# Shaping a helical minibinder against SarZ

The target is the HTH-type transcriptional regulator SarZ from Spirochaetota: MTFQLSLSNLLTKAAREVTRRYQREVAPYGITASQAGLIFFLEKTGPTCQVRLAQILHLDKTNVNAMVRKLEQAGFLVQERDEDDARRSRIALTPKGKKLSVKLGDVDRRVGDEFNALAGSAENETIIREYLEKIVFPSSDQGEE

The starting binder is an 85-residue design: PSEEELEEFFEQYEEHFLDMIEDIIEDYEMAKQEIIDNFDGDDDDDDDDDDLKAALASLDEKYAQELIQDLFFLLFDFFNQLAKQ

In silico complex, binder last:
């Protein structure tokens, strides 16, 4: 008889390994994986207020505020006042931040390709992707045959 | 199950238990250092010190809850698999 990690334990452990890999890959750019995620999110969505960033990224509001200030000091983003609420700011990428987001996209593709290769075949990758999508998007199933 | 099979089963559980603790500690230390670095004191303000303490306390609570939850589920799996024998 052998003890096996459950799939749920394996998923948690795999998520940690993916995060650690991204942290190592983005470290040469002087940022963390969390900061890279924020920059990548802003590139995809455009200017967003800090409260919304914390909610969408599931990050602590205090930590998001510090991350935003740090990235602003580094020249990657700017804060702009919201016309509807002067006490709220919108966070947007600078041109320097946009250039960094392109490099982060290259990292994402390279690391993603390496993890996808662990599936061993395109058929296996499809099976694994369908399984993971059911976990991540449980109410948006596309209906499979 | 034989005594040898039970010893192997427990040893495999113990390995995963220790790996899980090590993983969580490593993630915690990395997250802690990131928070400290984000509050790097360029424009020192008494509110910044309170904000840092709050962020670290929130991090401590998050990782304590995660550790307890992950250990509980691992232990649950251990006893469920043992009980099936």
């Amino acid at each position: 008889m052998t003890f096996q990690l459950s799939l749920s334990n394996l998923l948690t452990k795999a998520a940690r390994e993916v995060t650690r890999r991204y942290q190592r890959e983005v470290a040469p750019y002087g940022i963390t994986a969390s900061q890279a995620g924020l920059i990548f999110f802003l590139e995809k969505t455009g200017p967003t207020c800090q409260v919304r960033l914390a909610q969408i990224l599931h990050l602590d509001k205090t930590n998001v505020n510090a991350m935003v200030r740090k990235l602003e000091q580094a020249g990657f983003l700017v804060q702009e006042r919201d016309e509807d609420d002067a006490r709220r700011s919108r966070i947007a990428l600078t041109p320097k931040g946009k250039k960094l987001s392109v490099k982060l996209g290259d990292v994402d593709r390279r690391v993603g390709d390496e993890f996808n290769a662990l599936a061993g075949s395109a058929e296996n990758e499809t099976i694994i992707r369908e399984y993971l999508e059911k976990i991540v998007f449980p109410s948006s199933d596309q209906g499979e045959e | 199950p034989s005594e040898e099979e039970l010893e192997e089963f427990f040893e495999q559980y113990e390995e995963h238990f220790l790996d899980m603790i090590e993983d969580i500690i490593e993630d915690y230390e990395m997250a802690k250092q990131e928070i400290i670095d984000n509050f790097d004191g360029d424009d020192d303000d008494d509110d910044d010190d309170d904000d840092l303490k709050a962020a670290l306390a929130s991090l401590d609570e998050k990782y304590a809850q995660e550790l307890i939850q992950d250990l509980f589920f691992l232990l649950f799996d251990f006893f469920n698999q043992l009980a099936k024998q």

The binder's two helices meet the target's N-terminal tail around Phe3, a basic helical stretch bearing Lys13, Arg16 and Arg20, and a patch formed by Thr32 to Gln35 and Asp60 to Lys70. All structures and binding changes here are computed predictions, not measurements.

## Around the target's Lys70 and Thr62

Binder Asp37 only grazes the target's Lys70. With serine in its place, would the complex be more or less stable? About equally stable, by prediction. Serine grazes the same lysine, so the charge seems to matter little.

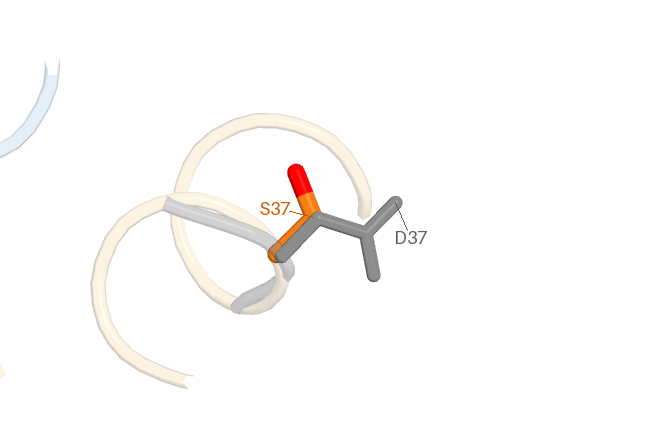
Serine in place of Asp37, with the old side chain gray and the new one orange; target residues, blue in other close-ups, are too distant to be drawn. Throughout, dashed lines are the polar contacts of just the one model drawn; the text follows the consensus of the predictions, so the two can differ.

Binder Ala55 has no steady target contact. How does a mutant with leucine there stack up against the starting design? Ahead in predicted binding, so Leu55 is kept. It rests against the target's Asp60, Thr62 and Asn63, probably burying surface that alanine cannot reach.

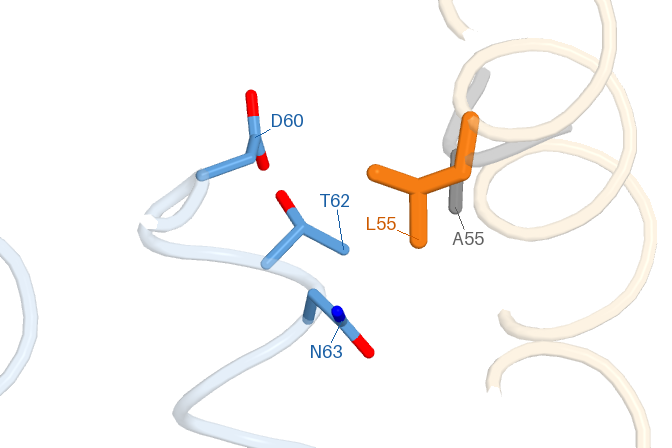
Leucine in place of Ala55, with the target's Asp60, Thr62 and Asn63.

## From the target's tail to Thr32

Binder His16 lies against the target's Phe3 and Leu5. True or false: glutamine in its place weakens binding? False; predicted binding hardly shifts. Glutamine keeps both contacts, suggesting that the ring is dispensable.

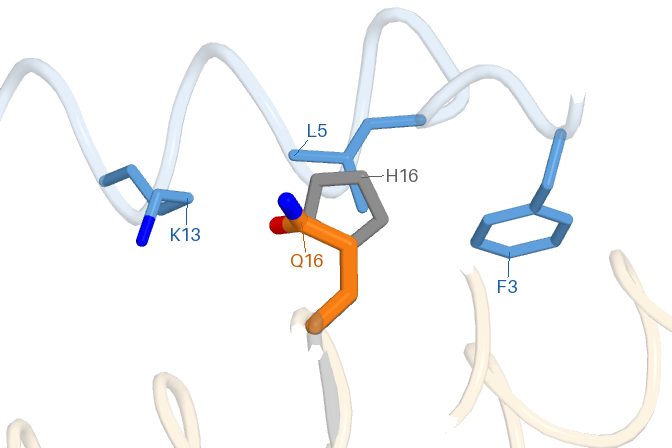
Glutamine in place of His16, with the target's Phe3, Leu5 and Lys13.

Binder Glu34 hydrogen-bonds to the target's Thr32 and Ser34, Asp37 brushes its Lys70, and Phe78 meets its Phe3. How does affinity compare with asparagine in place of Glu34, tryptophan in place of Asp37 and methionine in place of Phe78? It is predicted to fall short of the best design so far. Trp37 leans on Lys70, but Asn34 lacks the hydrogen bonds, and both Met78 and binder Asp77 lose hold of Phe3. Either site could explain the decline.

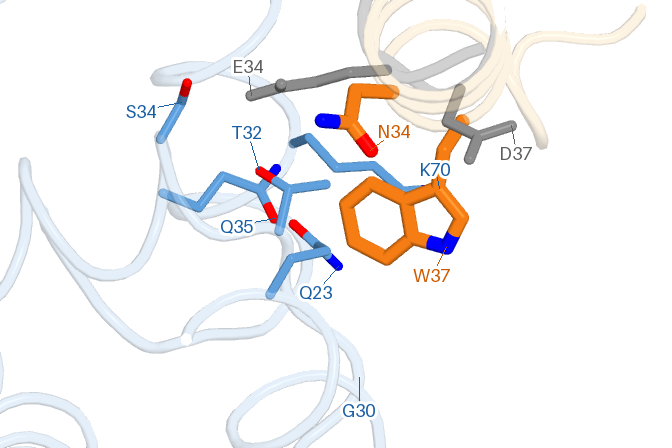
Asparagine in place of Glu34 and tryptophan in place of Asp37, near the target's Thr32, Ser34 and Lys70.

## The target's arginines and the flanking patches

Binder Asp27 forms salt bridges with the target's Arg16 and Arg20. Is a mutant with glutamate there worth synthesizing for tighter binding? Probably not; computed binding looks unchanged. Glu27 bridges only to Arg16, while binder Ile24 gains contact with that arginine, perhaps compensating.

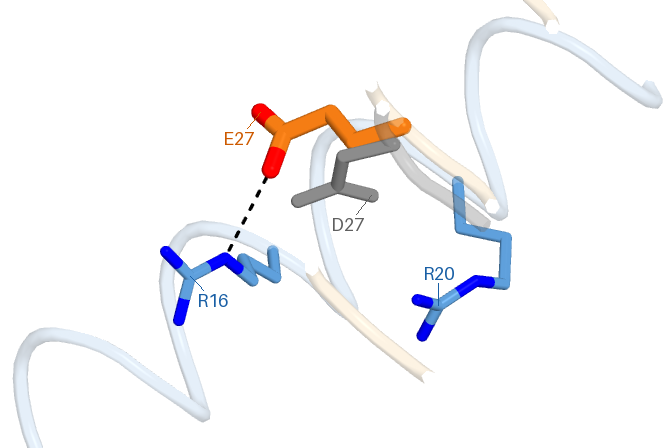
Glutamate in place of Asp27, with the target's Arg16 and Arg20.

Binder Leu6 and Phe9 touch the target's tail, Glu34 bonds to its Thr32 and Ser34, and Asp37 skims its Lys70. With glutamate in place of Leu6, tryptophan in place of Phe9, aspartate in place of Glu34 and isoleucine in place of Asp37, is the complex more or less stable? About equally stable in the model. Glu6 lets go of the target's Met1 and Ile37 stays peripheral, but Trp9 and Asp34 preserve their predecessors' contacts, which may be enough.

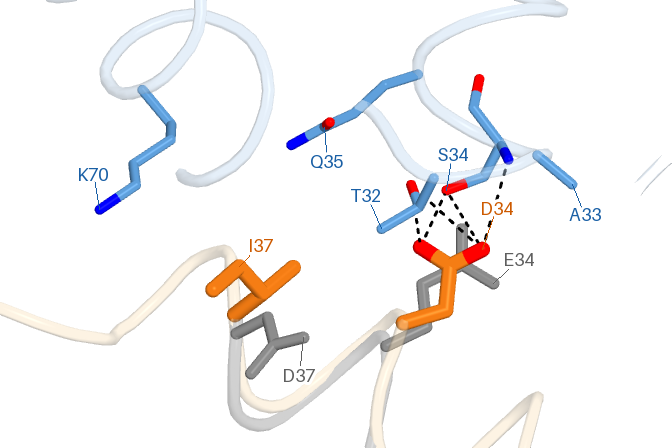
Aspartate in place of Glu34 and isoleucine in place of Asp37, near the target's Thr32, Ser34 and Lys70.

How does leucine in place of binder Asp27, the partner of the target's Arg16 and Arg20, stack up against the best design so far? Roughly level in predicted binding. The salt bridges vanish, but Leu27 and binder Ile24 lie against Arg16. Nonpolar contact with arginine's long side chain apparently serves about as well.

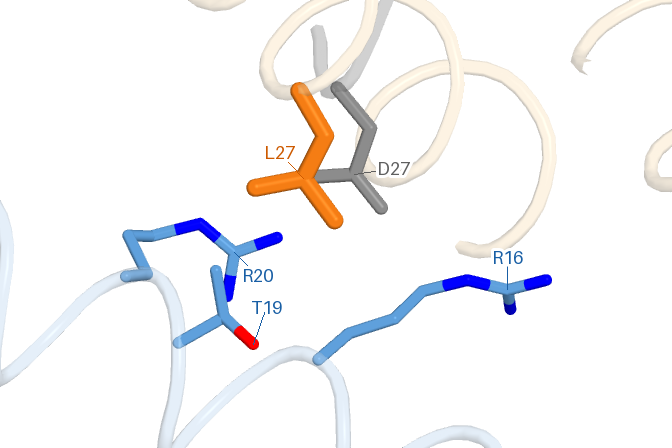
Leucine in place of Asp27, with the target's Arg16, Thr19 and Arg20.

Binder Glu5 and Asp37 skim the target's Met1 and Lys70 respectively, while Phe78 meets its Phe3. True or false: alanine in place of Glu5, serine in place of Asp37 and tyrosine in place of Phe78 together weaken binding? False; predicted binding strengthens, and all three carry forward. Tyr78 retains Phe3, Ala5 and Ser37 remain marginal, and binder Glu34 gains a hydrogen bond to the backbone of the target's Ala33. Ser37 alone made no clear difference earlier, and these small shifts leave the cause uncertain.

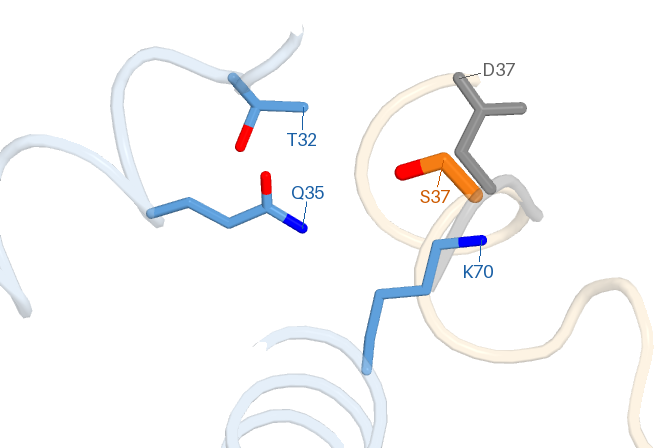
Serine in place of Asp37, with the target's Thr32, Gln35 and Lys70.

## The binder's C-terminal end and position 20

Binder Phe79 makes no lasting target contact. How does affinity compare with glutamine in its place? The prediction closely matches the best design so far. Gln79 also stays off the interface, and binder Asp40 loses a salt bridge to the target's Lys70 at no evident cost.

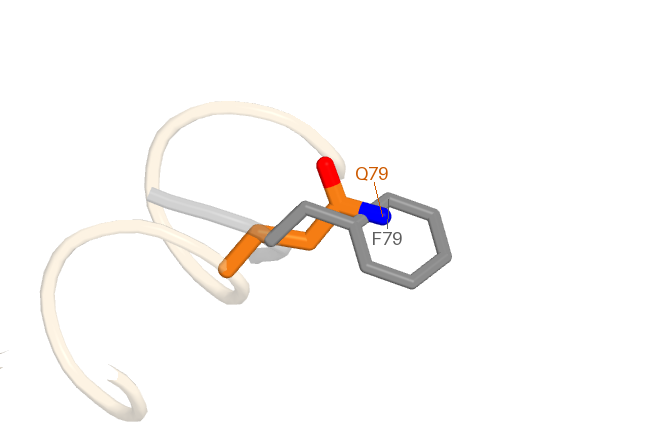
Glutamine in place of Phe79, with no target residue near enough to draw.

Binder Ser37 is marginal, Gly41 has no steady partner, Tyr78 and Gln81 touch the target's Phe3, and Gln81 also bonds to its Gln4 backbone. Is it worth synthesizing a mutant with aspartate in place of both Ser37 and Gly41, phenylalanine in place of Tyr78 and asparagine in place of Gln81? No, it is predicted to bind worse. Asp41 gains a salt bridge to the target's Lys70 and the Phe3 contacts survive, but binder Glu34 loses its bond to the target's Ala33. Undoing two of the mutations just kept may contribute.

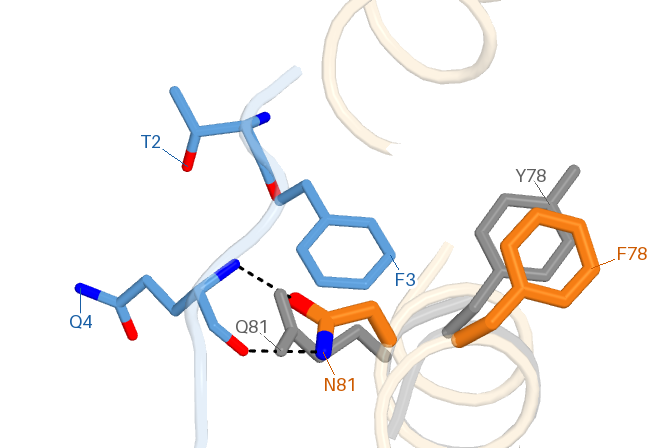
Asparagine in place of Gln81 and phenylalanine in place of Tyr78, with the old binder laid onto the new pose beside the target's Thr2, Phe3 and Gln4.

Binder Met20 just reaches the target's Asn9. Would phenylalanine there make the complex more or less stable? About equally stable, as computed, so methionine stays. The ring meets the target's Leu5, Asn9 and Lys13, yet added contact brings no clear gain.

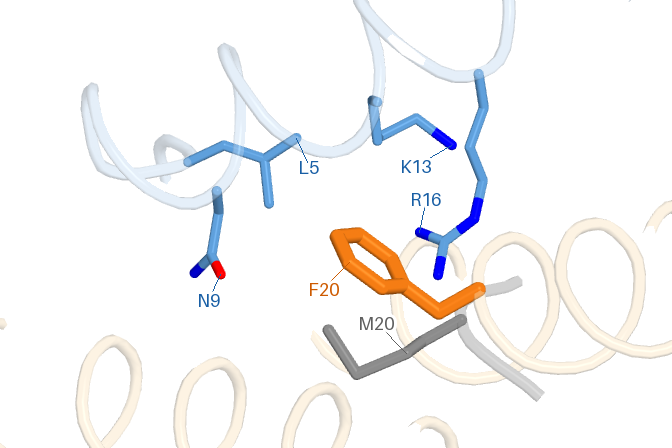
Phenylalanine in place of Met20, with the target's Leu5, Asn9, Lys13 and Arg16.

Binder Leu6 touches the target's Met1, Glu26 pairs with its Arg20, Ile35 grazes its Asn63, and Gln81 engages its Phe3 and Gln4. How does a mutant stack up with glutamate in place of Leu6, aspartate in place of Glu26, valine in place of Ile35 and arginine in place of Gln81? Far behind in predicted binding. The shorter Asp26 loses the salt bridge, and both Arg81 and binder Asp77 leave Phe3. These are plausible causes, though neither is isolated.

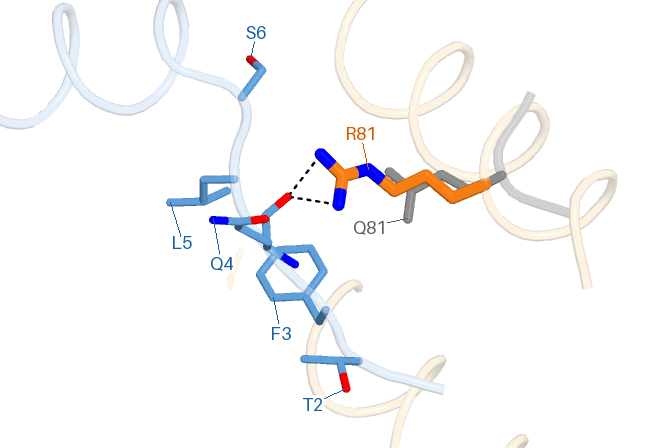
Arginine in place of Gln81, beside the target's Phe3 and Gln4.

Binder Met20 skims the target's Asn9, Asp40 pairs with its Lys70, and Phe72 has no steady partner. True or false: phenylalanine in place of Met20, with glutamate in place of both Asp40 and Phe72, weakens binding? False; predicted binding hardly moves. Phe20 meets the target's Asn9 and Lys13, Glu40 trades the salt bridge for a backbone hydrogen bond, and Glu72 stays clear. Small effects may cancel.

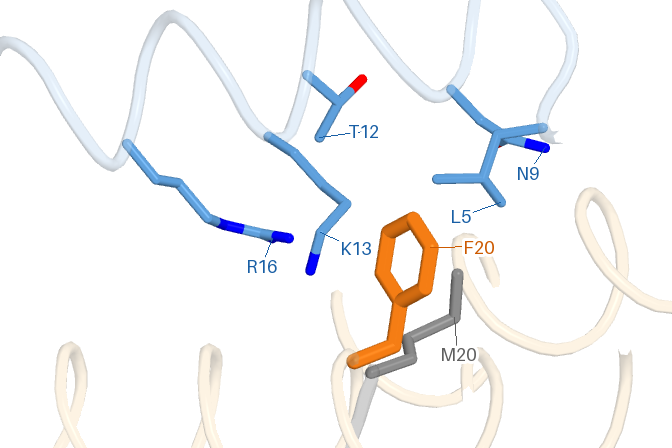
Phenylalanine in place of Met20, near the target's Asn9 and Lys13.

## Along the binder's first helix

Binder Phe17 has no steady contact, Asp19 and Ile24 graze the target's Lys13 and Arg16 respectively, and Asp27 bridges its Arg16 and Arg20. How does affinity compare with lysine in place of Phe17, serine in place of Asp19, valine in place of Ile24 and methionine in place of Asp27? It is predicted to outperform the best design so far, and all four stay. Ser19 hydrogen-bonds to Lys13 and Met27 lies along the target's Arg16 and Thr19, while Lys17 and Val24 make little or no contact. The new contacts may help, but the credit belongs to the group.

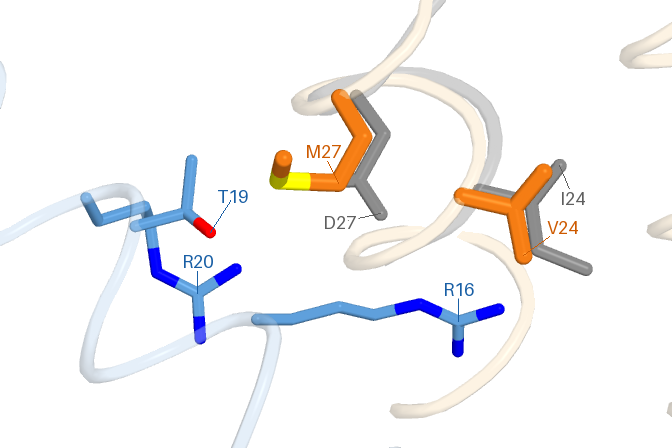
Methionine in place of Asp27 and valine in place of Ile24, with the target's Arg16, Thr19 and Arg20.

Binder Asn38 hydrogen-bonds to the target's Gln35 and Asn63 and touches its Ala66 and Met67. Is leucine in its place worth synthesizing? Probably not; modelled binding looks unchanged. Leu38 nestles against the target's Ala66, Met67 and Lys70, perhaps offsetting the lost bonds.

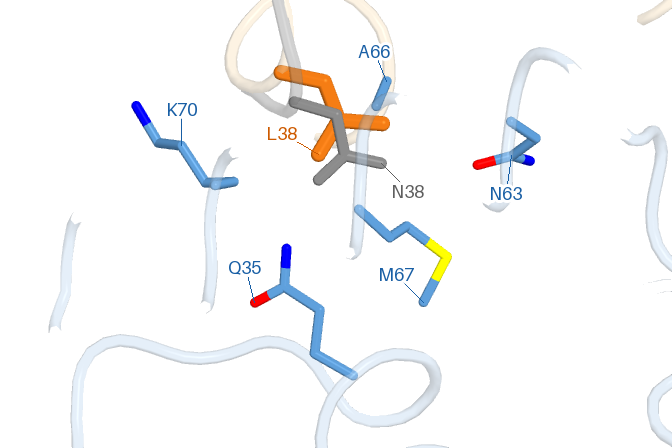
Leucine in place of Asn38, with the target's Gln35, Asn63, Ala66, Met67 and Lys70.

Binder Met20 now brushes the target's Lys13 and Arg16. With phenylalanine in its place, is the complex more or less stable? More stable, by prediction, and Phe20 is kept. The ring contacts the target's Leu5, Asn9, Lys13 and, this time, Thr12. Since this mutation was neutral before, the changed neighbors at binder positions 17, 19, 24 and 27 may let it sit better.

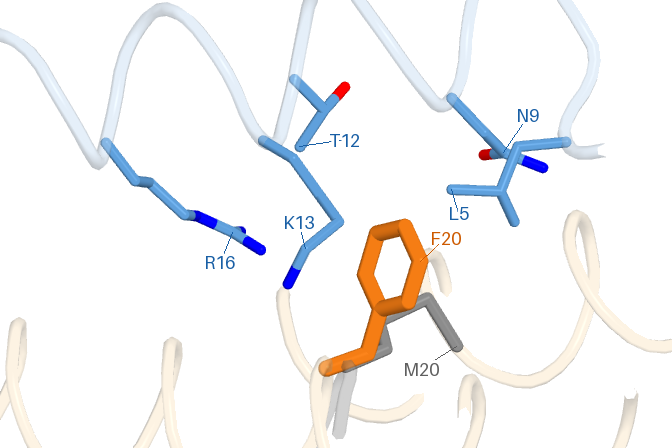
Phenylalanine in place of Met20, with the target's Leu5, Asn9, Thr12 and Lys13.

Binder Phe9 covers the target's Met1 to Phe3, Phe20 spans its Leu5, Asn9, Thr12 and Lys13, Glu26 pairs with its Arg20, and Met30 meets its Gln23. How does a mutant stack up with aspartate in place of Phe9, tyrosine in place of Phe20, serine in place of Glu26 and leucine in place of Met30? Far behind in predicted binding. Asp9 offers only a hydrogen bond to the Phe3 backbone, Tyr20 misses Thr12, and Ser26 reduces the salt bridge to a hydrogen bond, while Leu30 keeps Gln23. Uncovering the greasy tail is a likely contributor.

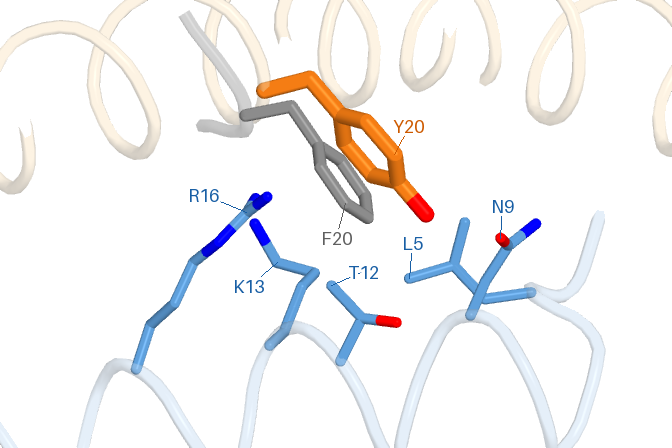
Tyrosine in place of Phe20, near the target's Leu5, Asn9, Thr12 and Lys13.

## The whole interface

The best design carries Ala5, Lys17, Ser19, Phe20, Val24, Met27, Ser37, Leu55 and Tyr78, and is predicted to bind far better than the start: PSEEALEEFFEQYEEHKLSFIEDVIEMYEMAKQEIISNFDGDDDDDDDDDDLKALLASLDEKYAQELIQDLFFLLFDYFNQLAKQ

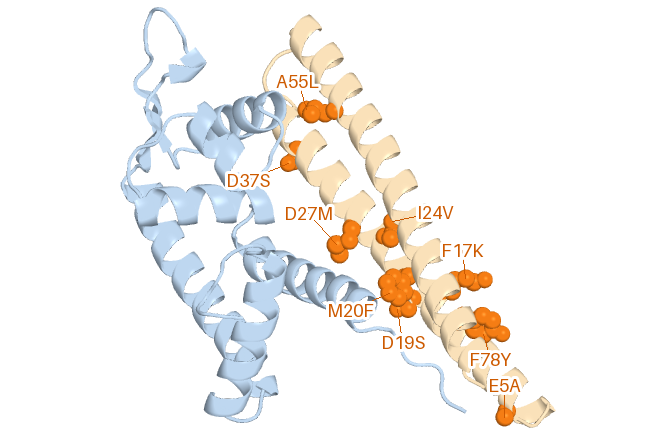
The final complex, with the target pale blue, the binder pale orange and side chains that differ from the start as orange spheres.

The predictions favor enclosing the target's Phe3 with aromatic side chains at binder positions 9, 13 and 78, supported by Asp77 and Gln81. They favor leucine at 55 against the target's Thr62 and, given suitable neighbors, phenylalanine at 20. The target's basic stretch is met by binder Asp23, Glu26, Glu66 and Asp70, though position 27 can be nonpolar. Binder position 34 seems to suit an acid that hydrogen-bonds near the target's Ser34, while 38 accepts asparagine or leucine.

The predictions discourage stripping contacts from Phe3 or shortening binder Glu26. Both large losses combined those features, so neither is established alone. Extra salt bridges to the target's Lys70 show no predicted benefit.